# Mutations in an antibody Fv against a bacterial nucleotidyltransferase domain

The binder covers a surface of strands and flanking helices that includes the C-terminus of its target, a bacterial nucleotidyltransferase domain-containing protein. All structures are computed, and changes in binding reflect a model's assessment of each interface rather than measurements.

Target sequence: MNIEISKTEKAVEIIKEEIESKGLKVIKIILFGSRARGDAKEDSDWDLLVLVNKDIPLKIKKEILSNIYRKVAECEKESFEIVITSEKKFLENKNYIGTLSYEVDKEGILIWK

Starting Fv: VH: QVQLQQSRAELARPGASVKMSCKASGYNFTRYLMQWVKQRPGQALEWIGYIAPFLGKVKNNQKFKDKATLTADKSSSTAYMQLSSLTSDDSAVYYCARESVLDMYWGQGTTLTVSS VL: DIVLTQSPAILSVTPGDSVSLSCRASQSVDNTLHWYQQRSHESPRLLITYVSNLQSGIPSRFSGNGSGTDFTLNINSVETEDFGMYFCQQDLYKPFTFGGGTKLEIK

Predicted starting complex, target first:
């Protein structure tokens, strides 16, 4: 068991609840970045990519993210970086070197579906 | 060269239990989900559930909640499915399938026959 | 549960024909619809994800389109290796569900 991944469990539940409260569906949640590569330091962020079923207007995305960060900060000591994108946009960008989608496709860990 | 080697065909009596295995090689077992799917002859495939070995989390189709128990052993890179209280409706081919972010790799299937 | 209805159940064709296979969902699954091929005595093989994204190693004669509730798998100029079962799958809503399949067979 990788003990570091268990630290994401509360954040994952908050993410699902906030997104679904807006009538959207979470498709997948993927861990990426240094925690996924295995080269993280103790104070490294937990980088989470959240794939959703539809494109989200920027105003709504900002509201969702603000609520998520507030609630996560109330119950977790870990630092999180959360990116929300649609599955369509993720697929469009996965082959472009240097994009987040490319990085996640290469090294991501699928932690929720 | 991803491989999923499923256990041998099983013959069982009604009321018994069986435990099938799906041994993974050629990839990091804990990075991906392991799906389980049932296929009866001439019928649609049915999703049983998955295990996320990294977290030790299981998600079941409610239909199979009391029928199938999913586990994994990280040290042997093996996923298991136990089917309980067998009936003739449990006769099927059972597949494990590894799900990555964008891809799906299927095992060869394990045939279960439940006969009186 | 979301029911995926495939038609026709059986499609008999001659190699070289072009065909379209239908999948209809009982409610919208947006674009979260995937296509599999299963040849006789083989495991399923993923062909297309998210309606139209062709998987690596799948010939370009396969394509998909649709959205919401109505989806189509197209095979342009069927080859002998293409005969077998084809089924759609949705994984937007749990439980994830599969269509009953279309058998593509030689005329």
């Amino acid at each position: 068991m990788n003990i570091e991944i268990s630290k994401t469990e509360k954040a994952v539940e908050i993410i699902k609840e906030e997104i679904e409260s807006k009538g959207l569906k979470v498709i997948k949640i993927i861990l990426f970045g240094s925690r996924a590569r295995g080269d993280a330091k103790e104070d490294s962020d937990w980088d989470l990519l959240v794939l959703v079923n539809k494109d989200i207007p920027l105003k709504i995305k900002k509201e969702i993210l603000s609520n998520i960060y507030r609630k996560v900060a109330e119950c977790e000591k870990e630092s999180f970086e959360i990116v929300i994108t649609s599955e369509k946009k993720f697929l469009e960008n996965k082959n472009y070197i240097g994009t987040l989608s490319y990085e996640v496709d290469k090294e991501g860990i699928l932690i929720w579906k | 060269q991803v491989q999923l080697q499923q256990s041998r065909a099983e013959l069982a009596r009604p009321g018994a239990s069986v435990k099938m295995s799906c041994k993974a090689s050629g990839y990091n077992f804990t990075r991906y989900l392991m799906q389980w799917v049932k296929q009866r002859p001439g019928q649609a495939l049915e999703w049983i559930g998955y295990i996320a070995p990294f977290l030790g989390k299981v998600k079941n189709n409610q239909k199979f909640k009391d029928k199938a128990t999913l586990t994994a052993d990280k040290s042997s890179s093996t996923a298991y499915m136990q089917l309980s209280s067998l009936t003739s409706d449990d006769s099927a081919v059972y597949y494990c399938a590894r799900e990555s972010v964008l891809d799906m790799y299927w095992g060869q299937g394990t045939t279960l026959t439940v006969s009186s | 549960d979301i029911v995926l209805t495939q038609s026709p159940a059986i499609l008999s064709v001659t190699p070289g024909d072009s065909v379209s296979l239908s999948c209809r969902a009982s409610q919208s699954v947006d674009n979260t619809l995937h296509w599999y091929q299963q040849r006789s005595h083989e495991s399923p093989r993923l062909l297309i994800t998210y309606v139209s994204n062709l998987q690596s190693g799948i010939p370009s004669r396969f394509s998909g389109n649709g959205s919401g509730t109505d989806f189509t798998l197209n095979i342009n100029s069927v080859e002998t290796e293409d005969f077998g079962m084809y089924f759609c799958q949705q994984d937007l809503y749990k439980p994830f569900t599969f269509g009953g399949g279309t058998k593509l067979e030689i005329k």

Numbering runs sequentially along each chain, not by an antibody scheme. Each mutant is built on and compared with the parent sequence, the best design so far, which changes only where stated.

## Light-chain leucine 92 to tyrosine and tyrosine 93 to serine

Both original CDR-L3 residues rest against target Lys25. Carrying these mutations, the binder is predicted to bind much like the parent sequence. Tyr92 hydrogen-bonds to target Lys25 through its backbone and reaches Ile27, while Ser93 nearly loses contact, so gain and loss may cancel.

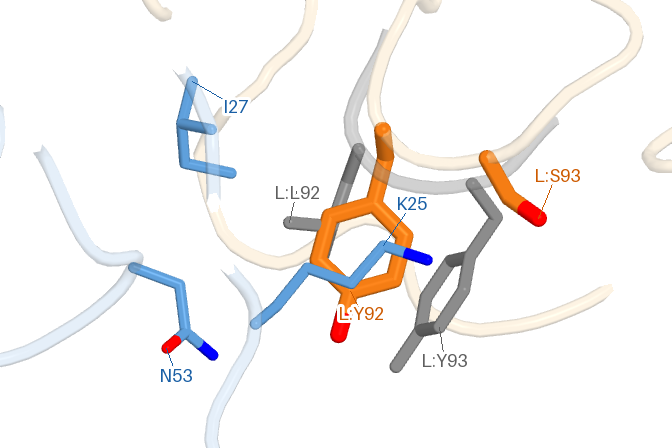
Light-chain leucine 92 to tyrosine and tyrosine 93 to serine, with old side chains gray, new ones orange and target Lys25, Ile27 and Asn53 blue. Dashes in these pictures mark polar contacts in a single prediction; a bond that most other predictions lack is treated as absent in the text.

## Heavy-chain valine 101 to isoleucine

In CDR-H3, Val101 touches target Ile30 and Phe90, and its backbone bonds to Lys28. With isoleucine, predicted affinity stays about where it was. The extra carbon reaches target Val104 and Gly108, apparently fitting without adding much.

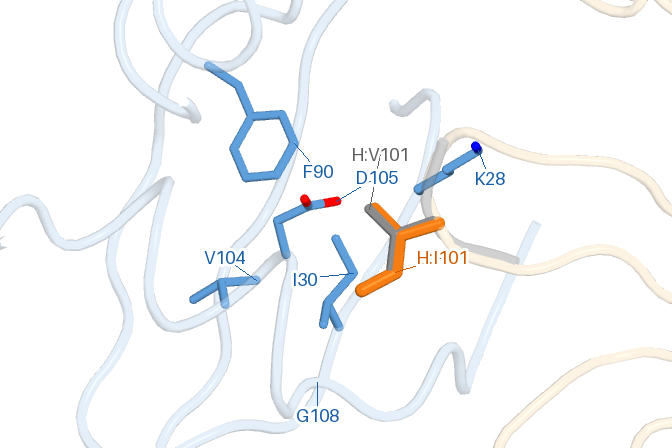
Heavy-chain valine 101 to isoleucine, beside target Ile30, Phe90, Val104 and Gly108.

## Heavy-chain leucine 55 to isoleucine and serine 100 to arginine

Leu55 in CDR-H2 contacts target Ile5, while Ser100 in CDR-H3 grazes target Lys28 and Leu110. After both mutations, the binder is expected to bind about as before. Ile55 adds target Ser6, and Arg100 hydrogen-bonds to the target backbone at Asp105 and Gly108. Immobilizing arginine may cost what those bonds provide.

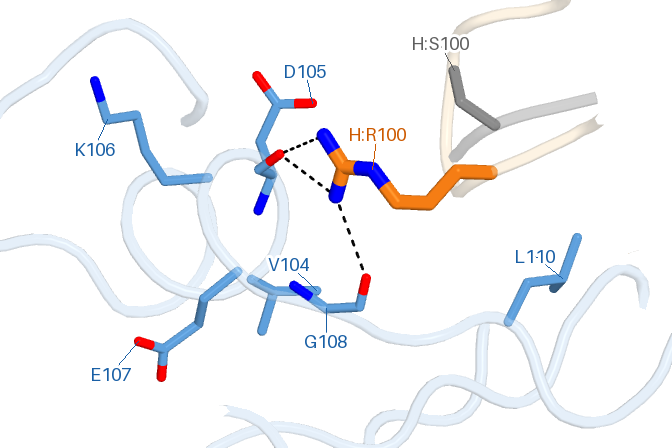
Heavy-chain serine 100 to arginine, near target Asp105, Gly108 and Leu110.

## Heavy-chain leucine 33 to alanine

Leu33 in CDR-H1 lies against target Leu110 and Lys113. Alanine is predicted to make the Fv a looser binder than the parent sequence. It scarcely reaches target Leu110 and misses Lys113, probably leaving a gap.

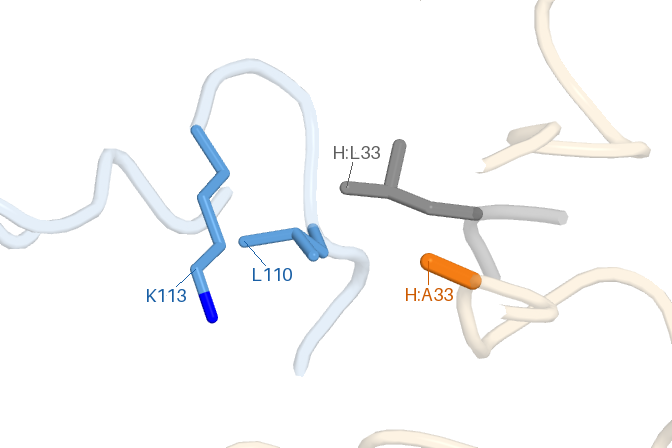
Heavy-chain leucine 33 to alanine, with target Leu110 and Lys113.

## Heavy-chain tyrosine 50 to asparagine and phenylalanine 54 to glycine

In CDR-H2, Tyr50 contacts target Lys113 and bonds to its backbone, while Phe54 touches target Asn2 and Ile5. These mutations leave modelled affinity essentially as is. Both positions lose nearly all contact, but heavy-chain Lys59 settles against target Trp112 and Lys113, perhaps compensating.

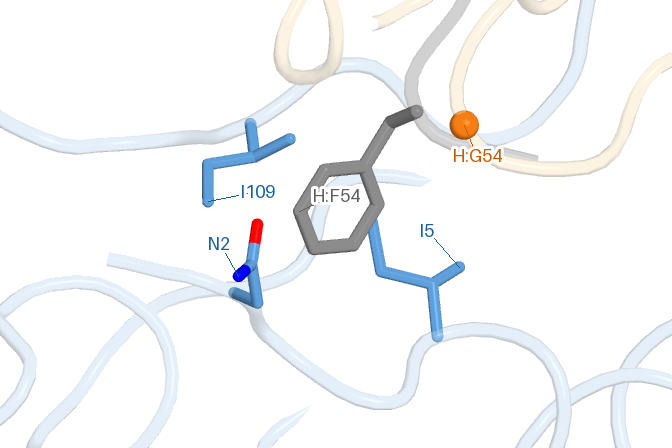
Heavy-chain phenylalanine 54 to glycine, with target Asn2, Ile5 and Ile109.

## Heavy-chain phenylalanine 54 to tyrosine

Phe54 sits by the target's N-terminal Asn2 and Ile5. For the tyrosine mutant, the interface is predicted to bind about the same. Tyr54 keeps target Ile5, touches Ile111 and hydrogen-bonds to its backbone. Loss of the backbone bond between heavy-chain Arg31 and target Leu110 may offset this.

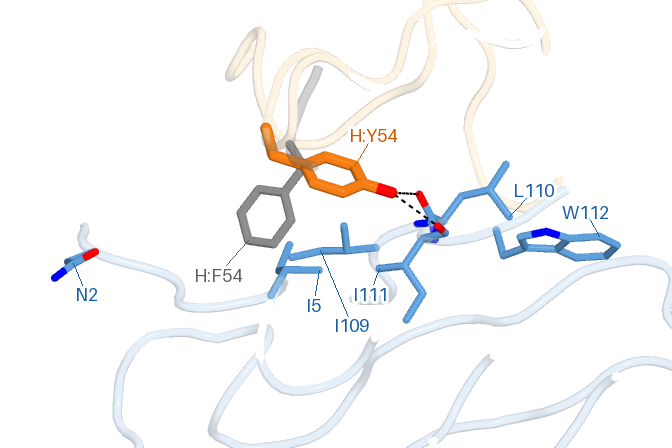
Heavy-chain phenylalanine 54 to tyrosine, near target Asn2, Ile5 and Ile111.

## Heavy-chain serine 100 to glycine

Ser100 only brushes target Lys28 and Leu110. Carrying glycine, the binder improves in predicted binding, and this mutant becomes the parent sequence. The Gly100 backbone hydrogen-bonds to target Lys28, and neighboring heavy-chain Val101 reaches target Gly108. Glycine's conformational freedom plausibly lets CDR-H3 settle against the strand.

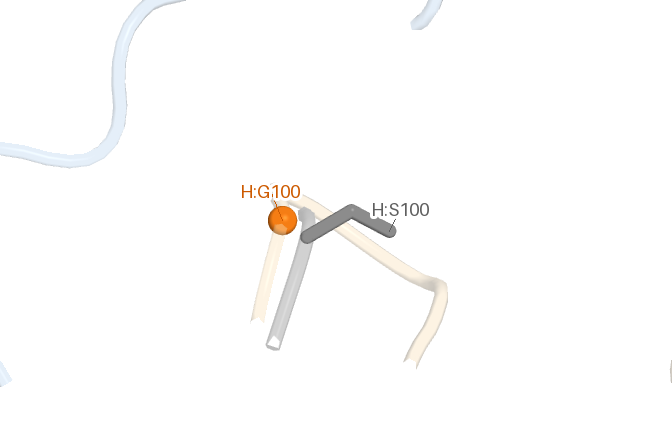
Heavy-chain serine 100 to glycine, with no target residue near enough to be drawn.

## Light-chain phenylalanine 96 to leucine

Phe96 in CDR-L3 presses against target Lys113. With leucine, computed affinity falls. Leu96 hardly meets that lysine, suggesting that the broad ring is better at supporting its long side chain.

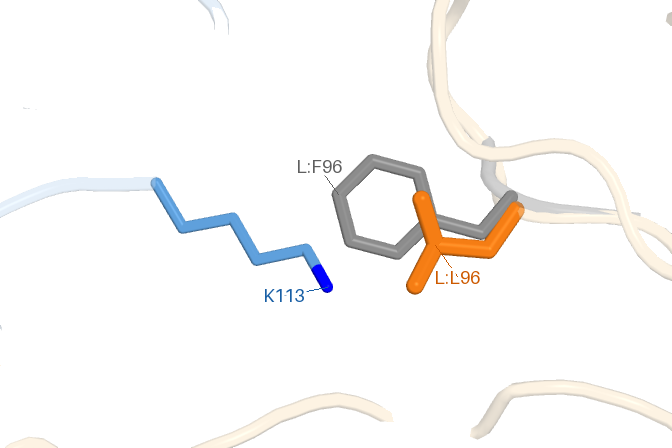
Light-chain phenylalanine 96 to leucine, beside target Lys113.

## Heavy-chain leucine 55 to valine

Leu55 now lies along target Ile5, Ser6 and Glu9. After the mutation to valine, the binder is predicted to bind tighter, and Val55 joins the parent sequence. It contacts target Ile111 instead, while heavy-chain Phe54 shifts from that residue to target Leu31. The shorter side chain may seat CDR-H2 better on these hydrophobic strands, at least in this background.

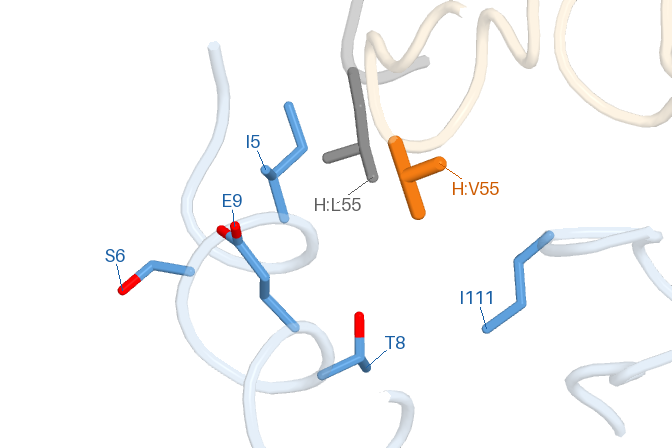
Heavy-chain leucine 55 to valine, with target Ile5, Ser6, Glu9 and Ile111.

## Heavy-chain valine 101 to tryptophan and light-chain phenylalanine 96 to glutamine

Val101 bonds to target Lys28 and touches Ile30, Phe90 and Gly108; light-chain Phe96 supports target Lys113. Together, the mutations are expected to make the Fv a far looser binder. Trp101 gains target Asp105 and Leu110 but loses the Lys28 bond, Gln96 scarcely reaches target Lys113, and heavy-chain Arg31 changes partners. Both crowding and loss of the phenylalanine ring may contribute, in unknown shares.

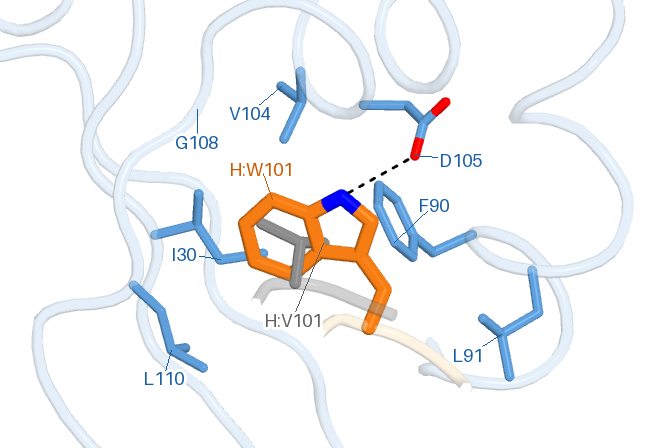
Heavy-chain valine 101 to tryptophan, among target Ile30, Phe90, Asp105 and Leu110.

## Heavy-chain phenylalanine 54 to tyrosine, next to Val55

Phe54 now contacts target Leu31 and Ile109. Tyrosine leaves expected affinity roughly as is. The ring keeps both partners, and its hydroxyl apparently adds little.

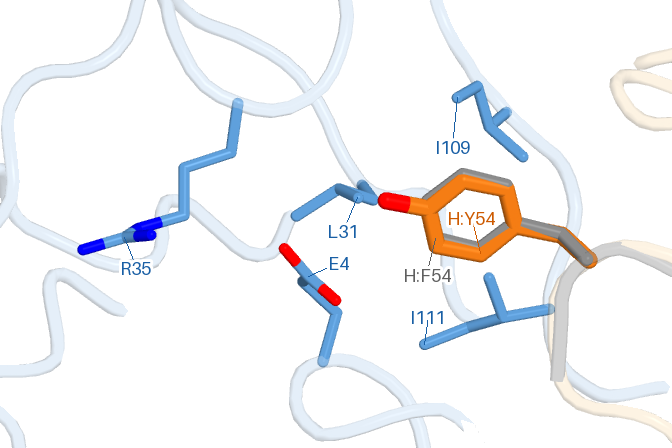
Heavy-chain phenylalanine 54 to tyrosine, near target Leu31, Ile109 and Ile111.

## Heavy-chain tyrosine 50 to serine

Tyr50 lies against target Lys113 and hydrogen-bonds to its backbone. For the serine mutant, the modelled interface binds worse. Ser50 has no stable contact, and heavy-chain Leu33, Phe54 and Val55 each lose one, although heavy-chain Lys59 bonds to target Lys113. This wider loosening may explain the difference from asparagine, which is tolerated alongside Gly54 in the starting background.

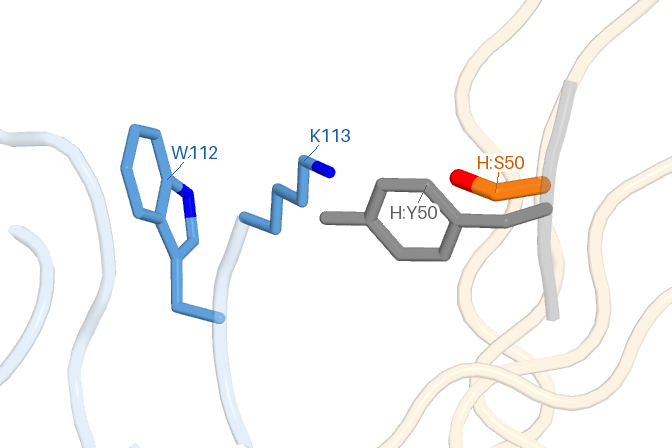
Heavy-chain tyrosine 50 to serine, beside target Trp112 and Lys113.

## Heavy-chain arginine 31 to tyrosine

Arg31 in CDR-H1 hydrogen-bonds to the target backbone at Ala36 and Glu107 and touches Ile109. Carrying tyrosine, the binder is impaired in predicted binding. Tyr31 meets target Ile5 and Ile109 without those bonds, and heavy-chain Phe54 and Val55 lose their strand contacts. The ring may displace CDR-H2.

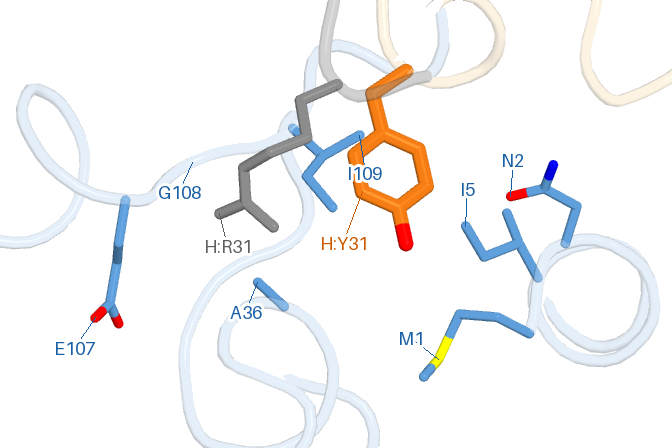
Heavy-chain arginine 31 to tyrosine, with target Ile5, Ala36, Glu107 and Ile109.

## Heavy-chain arginine 31 to lysine and lysine 57 to threonine

Arg31 bonds to target Ala36 and Glu107, and Lys57 in CDR-H2 forms a salt bridge with target Glu9. With both mutations, predicted affinity rises, and the pair enters the parent sequence. Lys31 gives up arginine's bonds but keeps target Ile109 and pairs backbone to backbone with Leu110. Thr57 still touches target Glu9, and heavy-chain Leu33 gains target Ile111. A closer fit along the C-terminal strand may outweigh the lost polar contacts, but neither mutation can be credited alone.

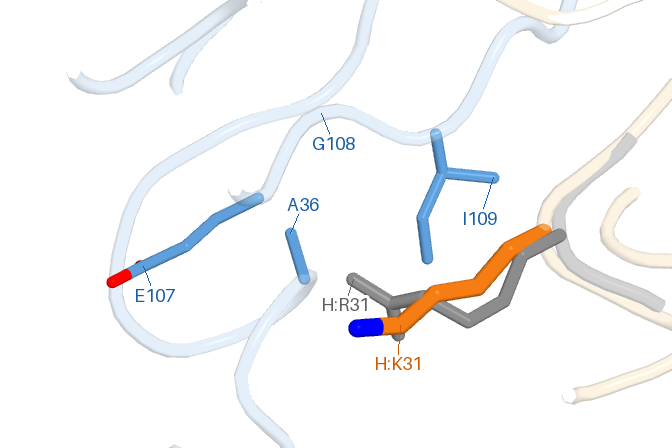
Heavy-chain arginine 31 to lysine, near target Ala36, Glu107 and Ile109.

## Heavy-chain leucine 102 to tyrosine

Leu102 in CDR-H3 rests on the target's helical Phe90, Leu91 and Lys94. After the mutation, the binder is predicted to bind more loosely. Tyr102 adds a hydrogen bond to target Glu87, but heavy-chain Glu99 and Gly100 lose their bonds to target Lys28. The larger ring probably shifts the loop.

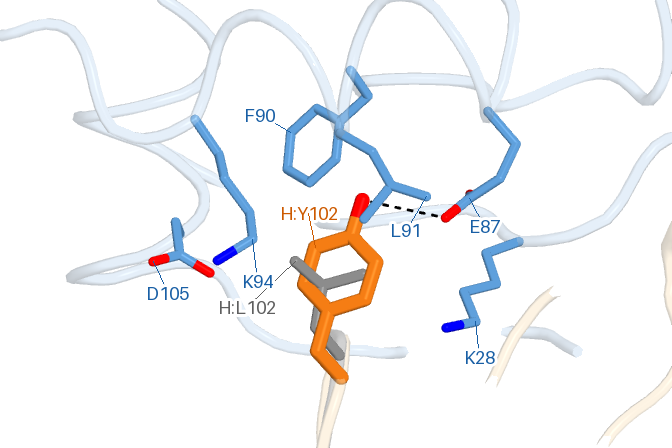
Heavy-chain leucine 102 to tyrosine, with target Lys28, Glu87, Phe90, Leu91 and Lys94.

## Heavy-chain valine 101 to isoleucine and light-chain asparagine 53 to histidine

Val101 contacts target Ile30, Phe90 and Gly108, and Asn53 in CDR-L2 touches target Leu91. The mutations are expected to make the binder neither tighter nor looser. Ile101 trades target Gly108 for Val104, and His53 keeps target Leu91. Two contacts lapse elsewhere, apparently at little net cost.

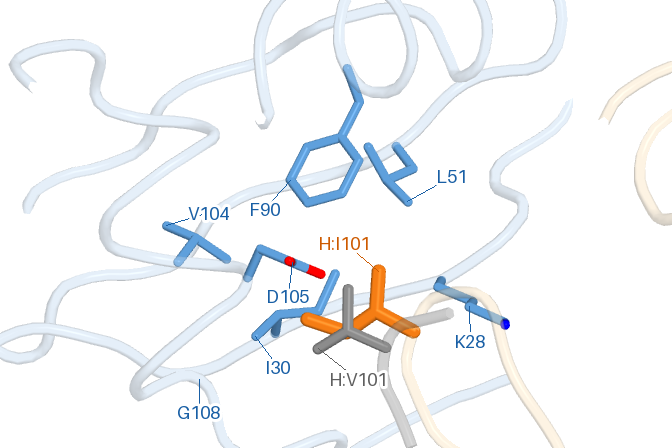
Heavy-chain valine 101 to isoleucine, among target Lys28, Ile30, Phe90 and Val104.

## Heavy-chain valine 55 to leucine

Val55 touches target Ile111. Restoring leucine leaves predicted affinity about as is. Leu55 now reaches target Ile111 as well as Glu4 and Ile5, suggesting that the Ile111 contact matters more than which of the two residues supplies it.

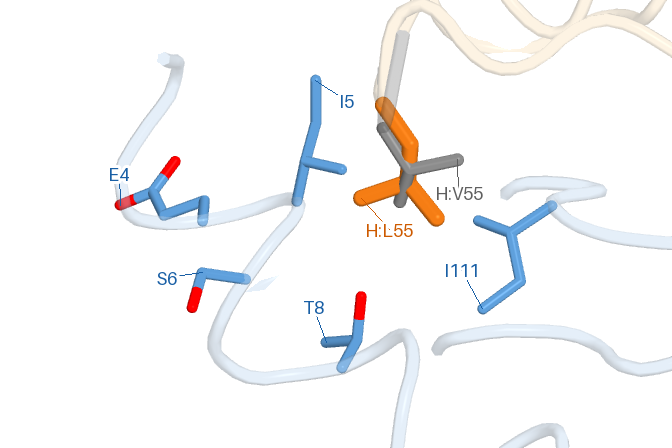
Heavy-chain valine 55 to leucine, near target Glu4, Ile5 and Ile111.

## The resulting design

The best design carries four heavy-chain mutations: arginine 31 to lysine, leucine 55 to valine, lysine 57 to threonine and serine 100 to glycine. It is predicted to bind far better than the starting Fv, with a confidently modelled interface.

Final Fv: VH: QVQLQQSRAELARPGASVKMSCKASGYNFTKYLMQWVKQRPGQALEWIGYIAPFVGTVKNNQKFKDKATLTADKSSSTAYMQLSSLTSDDSAVYYCAREGVLDMYWGQGTTLTVSS VL: DIVLTQSPAILSVTPGDSVSLSCRASQSVDNTLHWYQQRSHESPRLLITYVSNLQSGIPSRFSGNGSGTDFTLNINSVETEDFGMYFCQQDLYKPFTFGGGTKLEIK

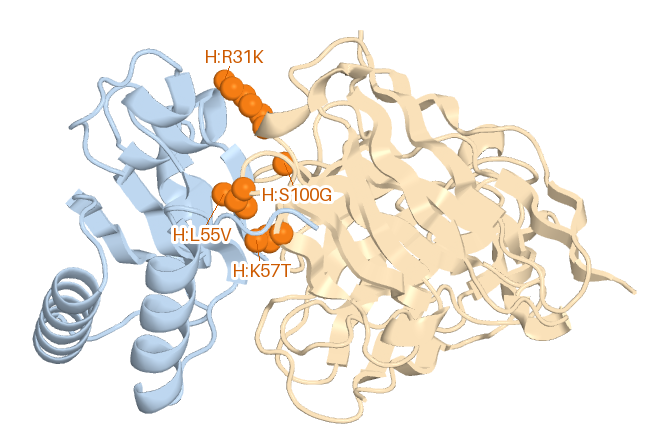
The whole final complex, with the target pale blue, the binder pale orange and the mutated side chains as orange spheres.

## What this target wants from a binder

The predictions favor enclosing the target's terminal Lys113. Heavy-chain Glu99 and light-chain Asp91 supply salt bridges, while heavy-chain Leu33 and Tyr50 and light-chain Phe96 supply bulky walls. Shrinking any of those three alone weakens predicted binding.

In CDR-H3, they favor acidic Glu99 and flexible Gly100 to hold target Lys28, then valine or isoleucine at 101 and leucine at 102 for the hydrophobic patch around target Phe90. Along the C-terminal strand, they favor heavy-chain Lys31 together with Thr57, and an aliphatic residue at heavy-chain 55 that reaches target Ile111. Heavy-chain 54 is more permissive.

Large aromatics at heavy-chain 31 and 102, and probably 101, are best avoided, since their new contacts come with losses at target Lys28 or along the hydrophobic strands.